Scientist: The target is RNase H, or possibly one domain of it: MTRATVITDASFCDRTKAAGWAAWVRIDGMAEPIKRYGSFSDAVSTSSEAEKKAALNGIWIAAQYGATEILLQSDCLAVVHLIDGTTKKRAPLDQWHRWCASIGILGLDLKSRHVRGHTSKKDARSHVNRWCDKHANKARMGKA
The starting minibinder is: MTSLELHAALYERLKDMPGNSDAVMVGLASDAALRSGKSTREMVDLVVDIADKFLTDPRIKELARKIKEAYERENS

Co-folded model of the target and the binder:
């Protein structure tokens, strides 16, 4: 059993449909977090879709490093709702929720926590959220 | 190529495509199936089912179709 904390963010421009993502992943027992960011090679149509895809990228990174329990933290309620749909056995909202529920059944223990964005607080979580925001924007703008 | 070789090639391509959510979904499903001890047949069926029902990237869907066809030839 290996636990991970995953913090993600996305940046999306409604006019151009350009999007970027960032993920900060701390695996229990590892000295350093894993930090990744980039653009998307598939189409992204909305801000909430970008956030969901960023969250999925963070989960994928954690799983590749052996995590079996994953706490995802996001300021995006659509992401929290996606994870809640996979773990609380509510009626799925769409096929994406059904697929995420299958992952949970197959051995990933996914949990989520809604966190407030855009805080000026100087705690460690706020630093990570600012890192994610900065790099998602950088990736959206093609500077990744 | 055998169905197993094609699936391994799919997985290696998915590892290099973290910005493609279809690829990430298939990668997560394949990893979960392997960790739960599913057979090669069960894993191939799952990947094809996901590609038919949930995915939109035609490149990923086409590779999944080739895997299914190879598997069926091997077991005909």
């Amino acid at each position: 059993m290996t636990r991970a904390t995953v913090i993600t963010d996305a940046s999306f421009c409604d006019r151009t449909k350009a999007a970027g993502w960032a993920a900060w992943v701390r695996i229990d027992g590892m000295a350093e977090p894993i930090k990744r960011y980039g653009s998307f090679s598939d189409a992204v149509s909305t801000s909430s879709e970008a956030e969901k895809k960023a969250a999925l990228n963070g989960i994928w990174i954690a799983a590749q490093y052996g995590a079996t329990e994953i706490l995802l933290q996001s300021d995006c309620l659509a992401v929290v709702h996606l994870i809640d749909g996979t773990t609380k056995k509510r009626a799925p909202l769409d096929q994406w929720h059904r697929w995420c529920a299958s992952i949970g059944i197959l051995g990933l223990d996914l949990k989520s926590r809604h966190v407030r964005g855009h805080t000026s607080k100087k705690d460690a979580r706020s630093h990570v959220n600012r890192w994610c925001d900065k790099h998602a924007n950088k990736a959206r703008m093609g500077k990744a | 190529m055998t169905s197993l070789e094609l699936h391994a090639a799919l997985y290696e391509r998915l590892k290099d495509m973290p910005g493609n959510s279809d690829a990430v979904m298939v990668g997560l499903a394949s990893d979960a199936a392997l960790r739960s001890g599913k057979s090669t047949r069960e894993m191939v069926d799952l990947v094809v089912d996901i590609a038919d029902k949930f995915l939109t990237d035609p490149r990923i869907k086409e590779l999944a179709r080739k895997i299914k066809e190879a598997y069926e030839r091997e077991n005909s």
All structures and binding outcomes here are computer predictions, not measurements.

Our first candidate is Asn20Arg, at a binder loop residue that grazes the target's Ser41 and Asp42. Does binding get better or worse?

Colleague: Worse, the prediction says. Arginine might seem a natural partner for that aspartate, but no reliable pose emerges, so the cause is unclear.

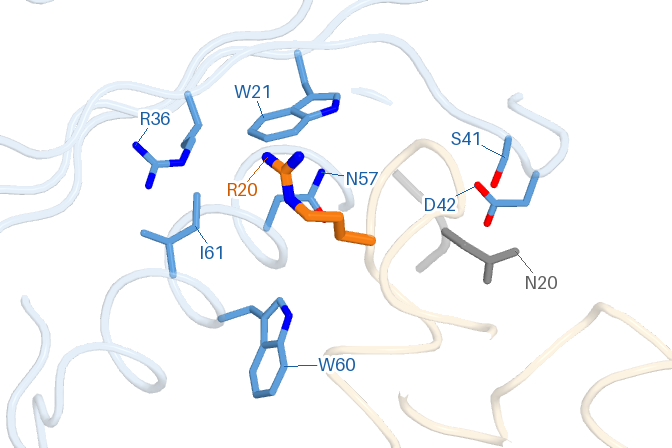
Asn20Arg overlaid on the earlier pose near target Ser41 and Asp42, with the old side chain gray, the new one orange and target residues blue. Each close-up shows one of several predicted models, with close polar atoms joined by dashes; the text follows the consensus of the predictions, so the two can differ.

Scientist: Met25, in the binder's second helix, rests against target Trp96 and Trp99. Does Met25Trp raise, lower or preserve binding?

Colleague: It is predicted to lower it, and the placement is uncertain. A rigid indole may not fit where flexible methionine does.

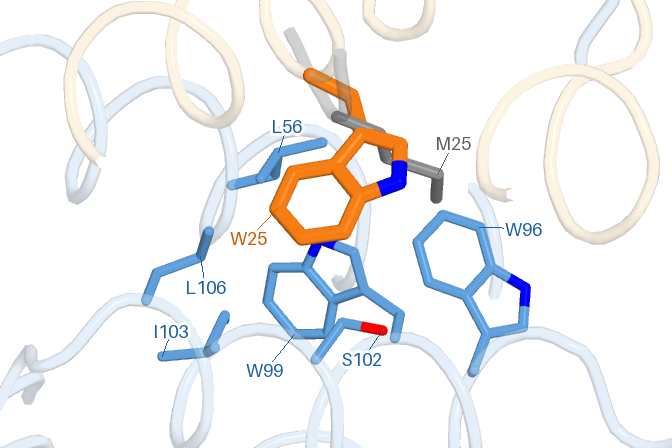
Met25Trp beside target Trp96 and Trp99.

Scientist: Take Asn20Tyr, Gly27Val and Ser36Asn together. The original residues brush target Ser41 and Asp42, Trp60, and Leu106, respectively. Up, down or flat?

Colleague: Down, as modelled. All add bulk at the edge of contact, but without a dependable pose I can't single one out.

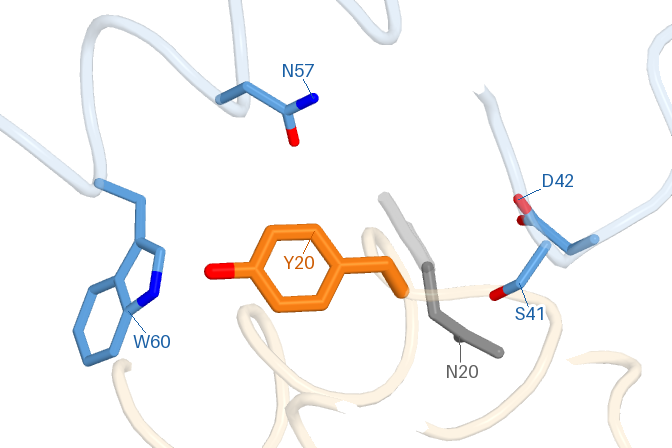
Asn20Tyr overlaid on the earlier pose near target Ser41 and Asp42.

Scientist: Phe54, in the binder's third helix, lies against target Gln95 and Trp99. What is the impact of Phe54Lys?

Colleague: Negligible, by the prediction, though the pose is doubtful. The ring may be dispensable at this stage. We keep the starting design.

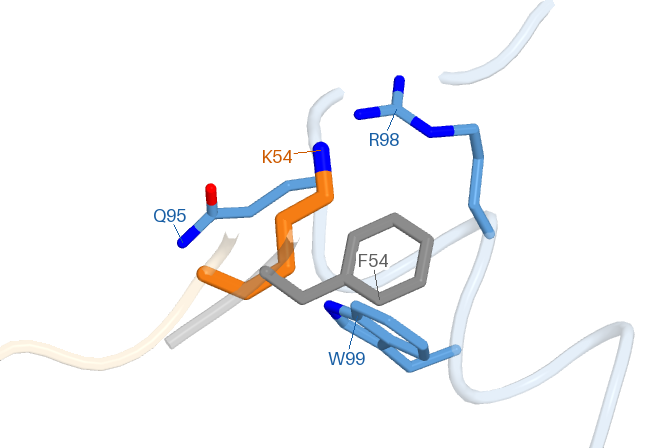
Phe54Lys near target Gln95, Arg98 and Trp99.

Scientist: Should we carry forward Met25Phe with Gly27Ile and Ala29Ile? Met25 sits on the target's Trp96 and Trp99, while Gly27 skims its Trp60 and Ala29 its Leu106.

Colleague: No; predicted binding falls, with no convincing pose. Together, the larger side chains may crowd the helix face.

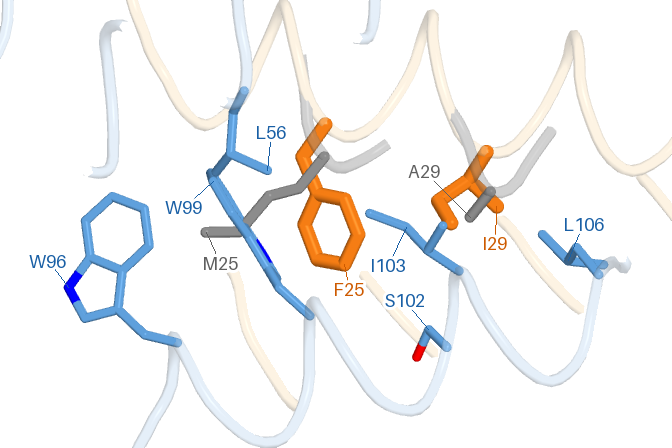
Met25Phe and Ala29Ile near target Trp96, Trp99 and Leu106.

Scientist: The binder's Leu28 nestles among target Ile59, Trp60, Trp99 and Ile103. How would Leu28Phe change the interaction?

Colleague: It is expected to weaken it. The geometry is unresolved, but this hydrophobic pocket may be too tight for a ring.

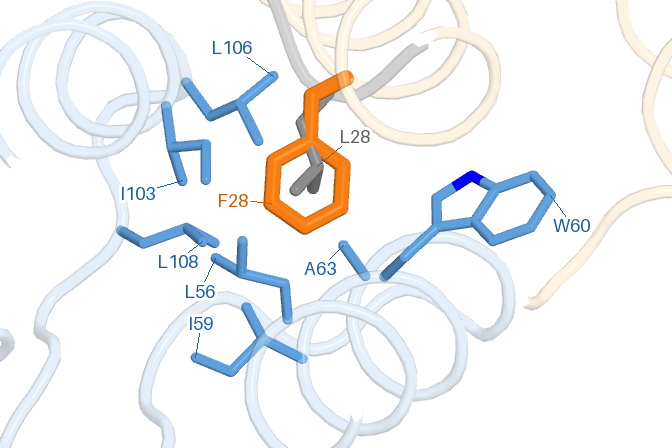
Leu28Phe among target Ile59, Trp60 and Ile103.

Scientist: Tyr11, in the binder's first helix, leans on target Trp60. Is Tyr11Asp better or worse?

Colleague: Most likely neither, according to the model, so we leave it out. No trustworthy pose explains why losing the ring is tolerated.

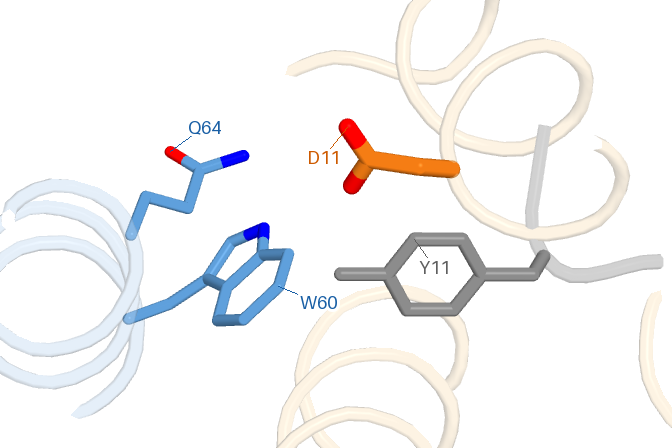
Tyr11Asp near target Trp60 and Gln64.

Scientist: Arg41, in the binder's third helix, has no lasting contact with the target. What does Arg41Glu do to binding?

Colleague: It raises predicted binding, and this candidate becomes the current lead. The glutamate makes no lasting contact either, so contacts don't explain the gain. Reversing the charge might act indirectly.

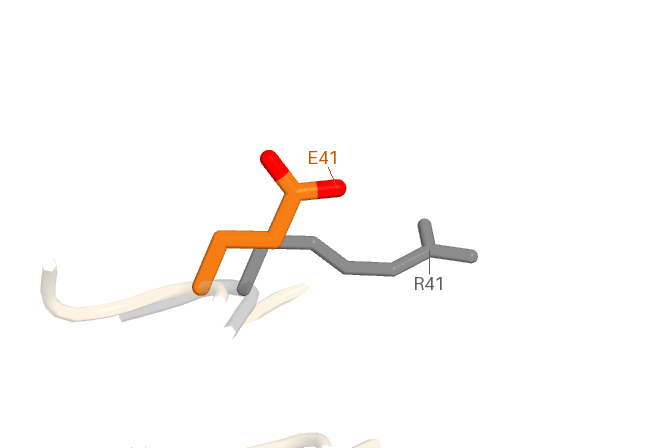
Arg41Glu, with no target residue close enough to draw.

Scientist: On that same helix, Ile50 touches target Trp99. Up, down or flat for Ile50Arg?

Colleague: Down in the prediction, with no settled pose. A charge is probably a poor substitute for snug hydrophobic packing here.

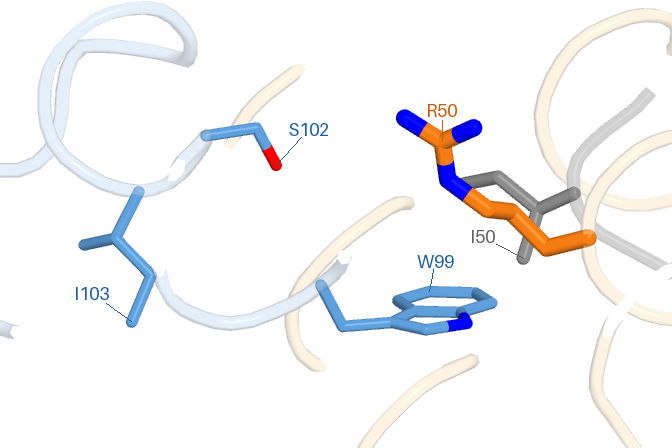
Ile50Arg near target Trp99 and Ile103.

Scientist: In the current lead, Asn20 hydrogen-bonds to target Ser41, Ala32 meets target Leu106, and Leu46 meets target Ile103. How do Asn20Ile, Ala32Gly and Leu46Met fare together?

Colleague: The predicted impact is strongly negative, and the pose unreliable. Isoleucine cannot make that side-chain hydrogen bond, and glycine tends to loosen helices, but their effects can't be separated.

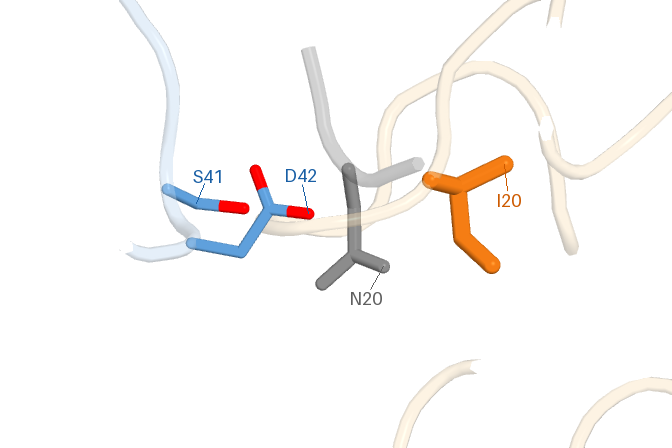
Asn20Ile overlaid on the earlier pose beside target Ser41 and Asp42.

Scientist: Should we adopt Tyr11Arg, Ala29Gln and Asp31Arg? Tyr11 contacts the target's Trp60 and Gln64, Ala29 its Ile103, and Asp31 just reaches its Trp60, Ala63 and Leu108.

Colleague: No; modelled binding drops sharply. There is no credible pose, though long polar side chains may collectively suit this largely hydrophobic surface badly.

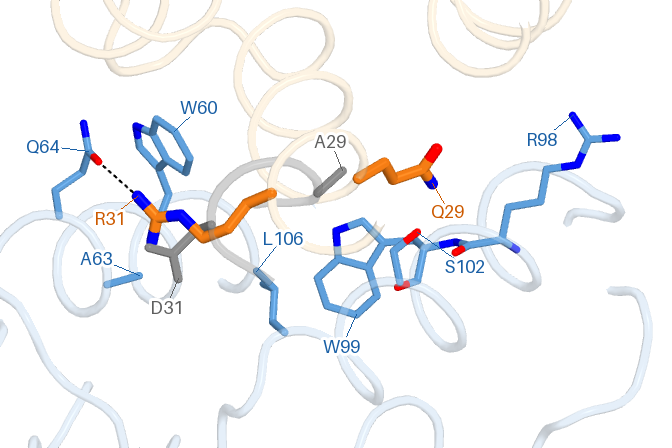
Asp31Arg and Ala29Gln near target Trp60, Ala63 and Leu106.

Scientist: Pro18, in the binder's loop, hardly reaches target Ser39 and Ser41. How would Pro18Val change the interaction?

Colleague: It is predicted to strengthen it greatly, making this the current lead. Valine tucks against target Trp21, Asn57, Trp60 and Ile61. Its branched side chain seems to fill a hollow there, and removing proline may free the loop to reach it.

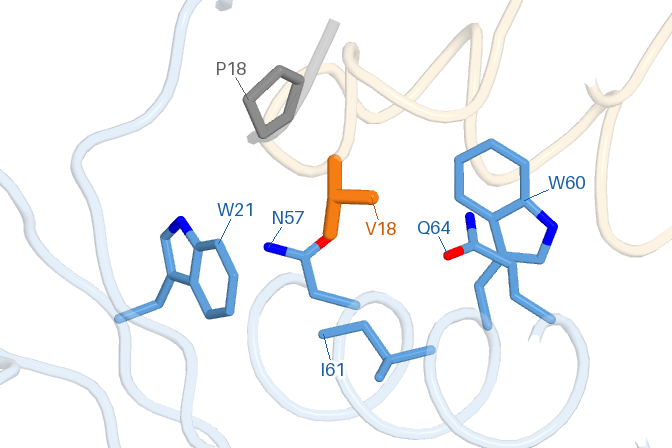
Pro18Val beside target Trp21, Asn57, Trp60 and Ile61.

Scientist: Next come Val18Pro, Ala51Val and Phe54Lys together. Val18 occupies that hollow, Ala51 has no persistent target contact, and Phe54 now rests on target Arg98, Trp99 and Ser102. Better or worse?

Colleague: Much worse, as computed, with no clear placement. Undoing the valine's gain could account for that, although the other mutations may contribute.

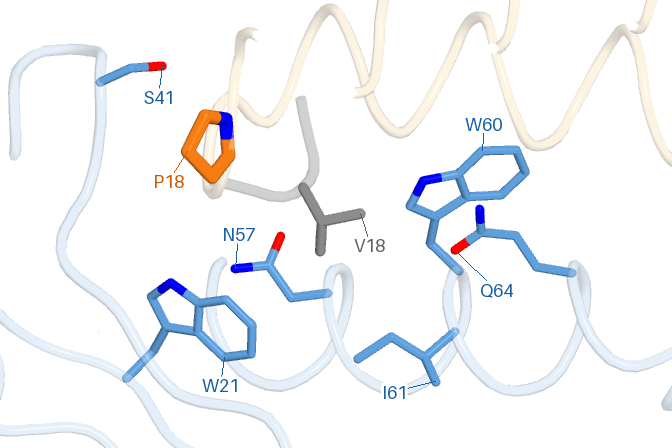
Val18Pro near target Trp21, Trp60 and Ile61.

Scientist: The binder's Met25 lies against target Trp96 and Trp99, with a backbone hydrogen bond to the latter. Does Met25Ile raise, lower or preserve binding?

Colleague: It lowers predicted binding considerably. Isoleucine keeps only the packing on Trp99, and the binder shifts: its Val18 leaves target Ile61, and its Ser21 loses a hydrogen bond to target Asp42. Branching near the backbone may prevent the fit that methionine achieves.

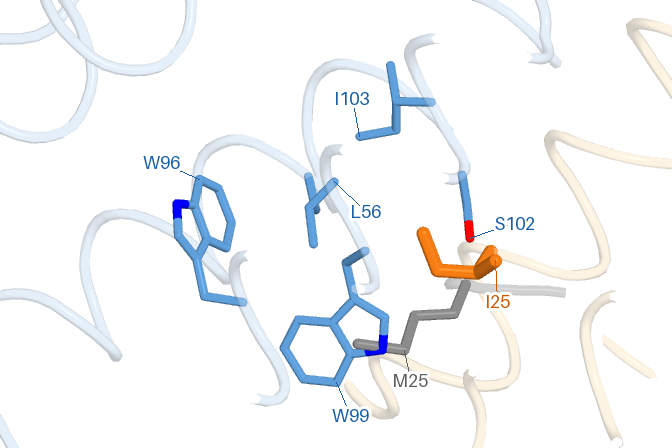
Met25Ile near target Trp96 and Trp99.

Scientist: And Met25Phe alone, replacing those same methionine contacts: up, down or flat?

Colleague: Down, the model says. The ring touches target Trp99 and Ser102 but misses Trp96, the backbone hydrogen bond goes, and the binder's Leu28 and Ile50 come off Trp99. Given the tryptophan and isoleucine results too, a slender, flexible chain seems to matter more than hydrophobicity alone.

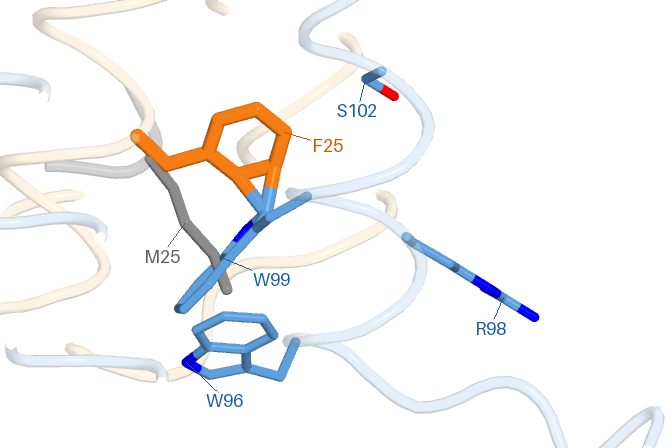
Met25Phe near target Trp96, Trp99 and Ser102.

Scientist: What is the impact of Val18Ala, where the valine contacts target Trp21, Asn57, Trp60 and Ile61?

Colleague: Heavily negative, by the prediction. Alanine still touches Trp21 and makes a backbone hydrogen bond to Asn57, but no longer reaches Trp60 or Ile61. The binder's Met25 also loses its hydrogen bond to target Trp99. So merely avoiding proline seems insufficient; the hollow apparently needs filling.

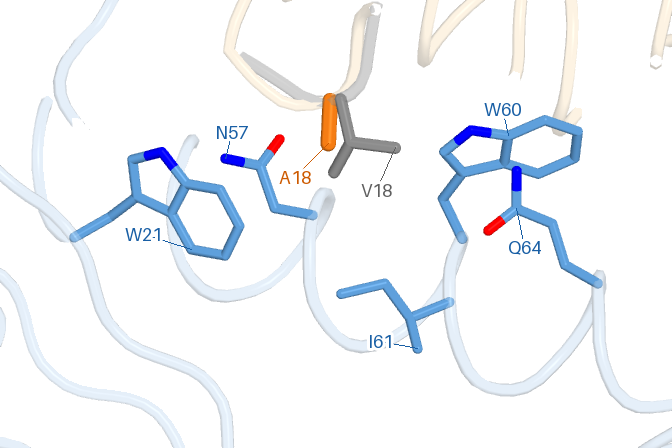
Val18Ala beside target Trp21, Asn57, Trp60 and Ile61.

Scientist: Should Lys15Ala, Ala32Ser and Leu46Ala go forward together? At present, loop residue Lys15 grazes the target's Trp60 and Gln64, Ala32 its Ile103, and Leu46 its Ser102.

Colleague: Yes; predicted binding improves, and this becomes the current lead. Ala15 makes a backbone hydrogen bond to target Gln64. Ser32 hydrogen-bonds to the backbone of target Ile103 and Gly104 and touches Leu108, while Ala46 has no stable contact. The binder's Tyr11 and Asp31 also gain hydrogen bonds to target Trp60. Small side chains may allow closer seating, but no single mutation can take the credit.

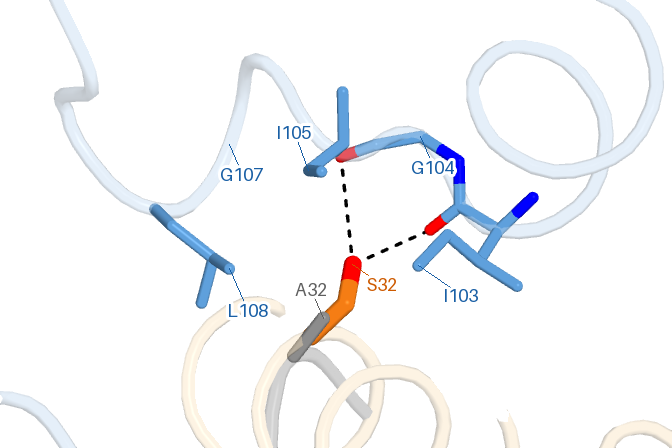
Ala32Ser beside target Ile103, Gly104 and Leu108.

Scientist: How would Leu14Tyr, Ala15Phe and Arg35Tyr change things? Leu14 rests on target Trp60, and Ala15 has that bond to Gln64. Arg35 hydrogen-bonds to the backbone of target Ala67 and lies along Thr68 and Leu108.

Colleague: They are expected to weaken binding severely, and no firm pose remains. The rings may crowd the interface, and tyrosine may not reproduce arginine's bond, but I can't apportion the loss.

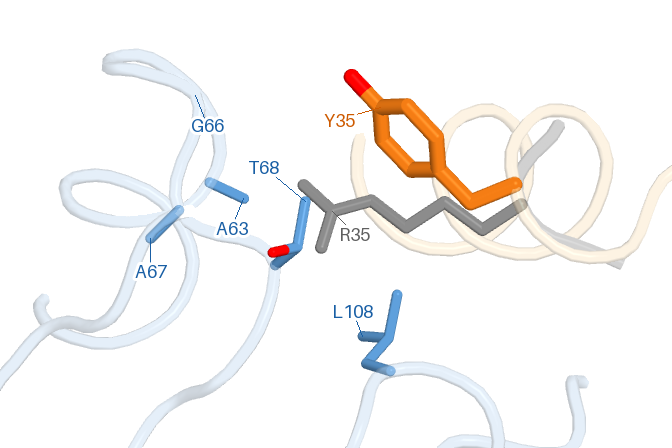
Arg35Tyr overlaid on the earlier pose near target Ala67, Thr68 and Leu108.

Scientist: Consider Met25Ile, Val47Ile and Phe54Lys. Met25 engages target Trp96 and Trp99, Val47 has no regular target contact, and Phe54 covers target Arg98, Trp99 and Ser102. Better or worse?

Colleague: Far worse in the prediction. The binder shifts, putting Ile25 on target Arg98, while Lys54 hydrogen-bonds to target His97 and Arg98. Ile47 stays out of contact. The binder's Asp22 gains a salt bridge to Arg98, but its Tyr11, Ala15 and Leu28 lose contacts with target Trp60, Gln64 and Ile59, respectively. The new bonds apparently don't compensate, and Met25Ile was already costly alone.

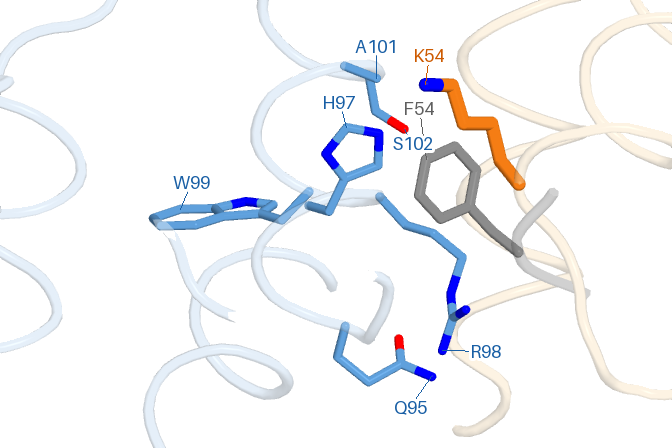
Phe54Lys near target His97, Arg98 and Trp99.

Scientist: Which design comes out best overall?

Colleague: The one carrying Lys15Ala, Pro18Val, Ala32Ser, Arg41Glu and Leu46Ala. It has a confidently modelled interface and far better predicted binding than the start. Its sequence is: MTSLELHAALYERLADMVGNSDAVMVGLASDSALRSGKSTEEMVDAVVDIADKFLTDPRIKELARKIKEAYERENS

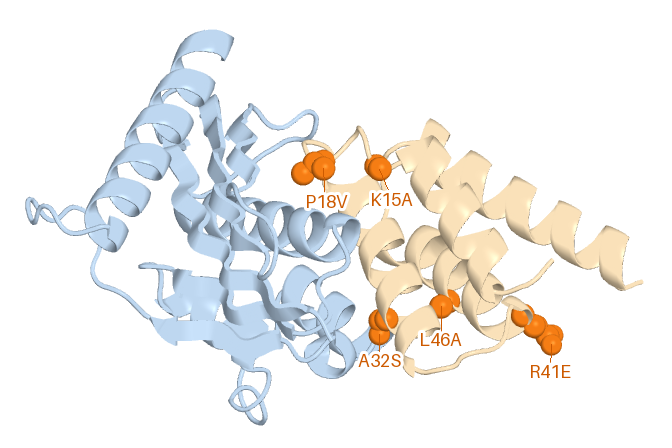
The final complex, with the target pale blue, the binder pale orange and side chains that differ from the start as orange spheres.

Scientist: So what does this target want from a binder?

Colleague: The predictions favor closely fitted hydrophobic side chains around the target's tryptophans. That means valine at binder position 18, against target Trp21, Trp60 and Ile61; flexible methionine at 25, against Trp96 and Trp99; leucine at 28, against Ile59, Trp60 and Trp99; and isoleucine at 50, against Trp99 and Ile103. The binder's Tyr11 and Phe54 also join the interface, though each was replaceable in the starting design.

Around that core, the favored design places hydrogen bonds: binder Gly19 and Asn20 to target Ser41, binder Ser21 to target Asp42, and binder Ser32 and Arg35 to the target's backbone. Small residues at binder positions 15, 32 and 46 are favored as a set, and glutamate at 41 for reasons the contacts don't reveal.

The predictions argue against proline or alanine at binder position 18, arginine at 20 or 50, rings or isoleucine at 25, and phenylalanine at 28. Extra bulk generally fares poorly unless it has a hollow to fill.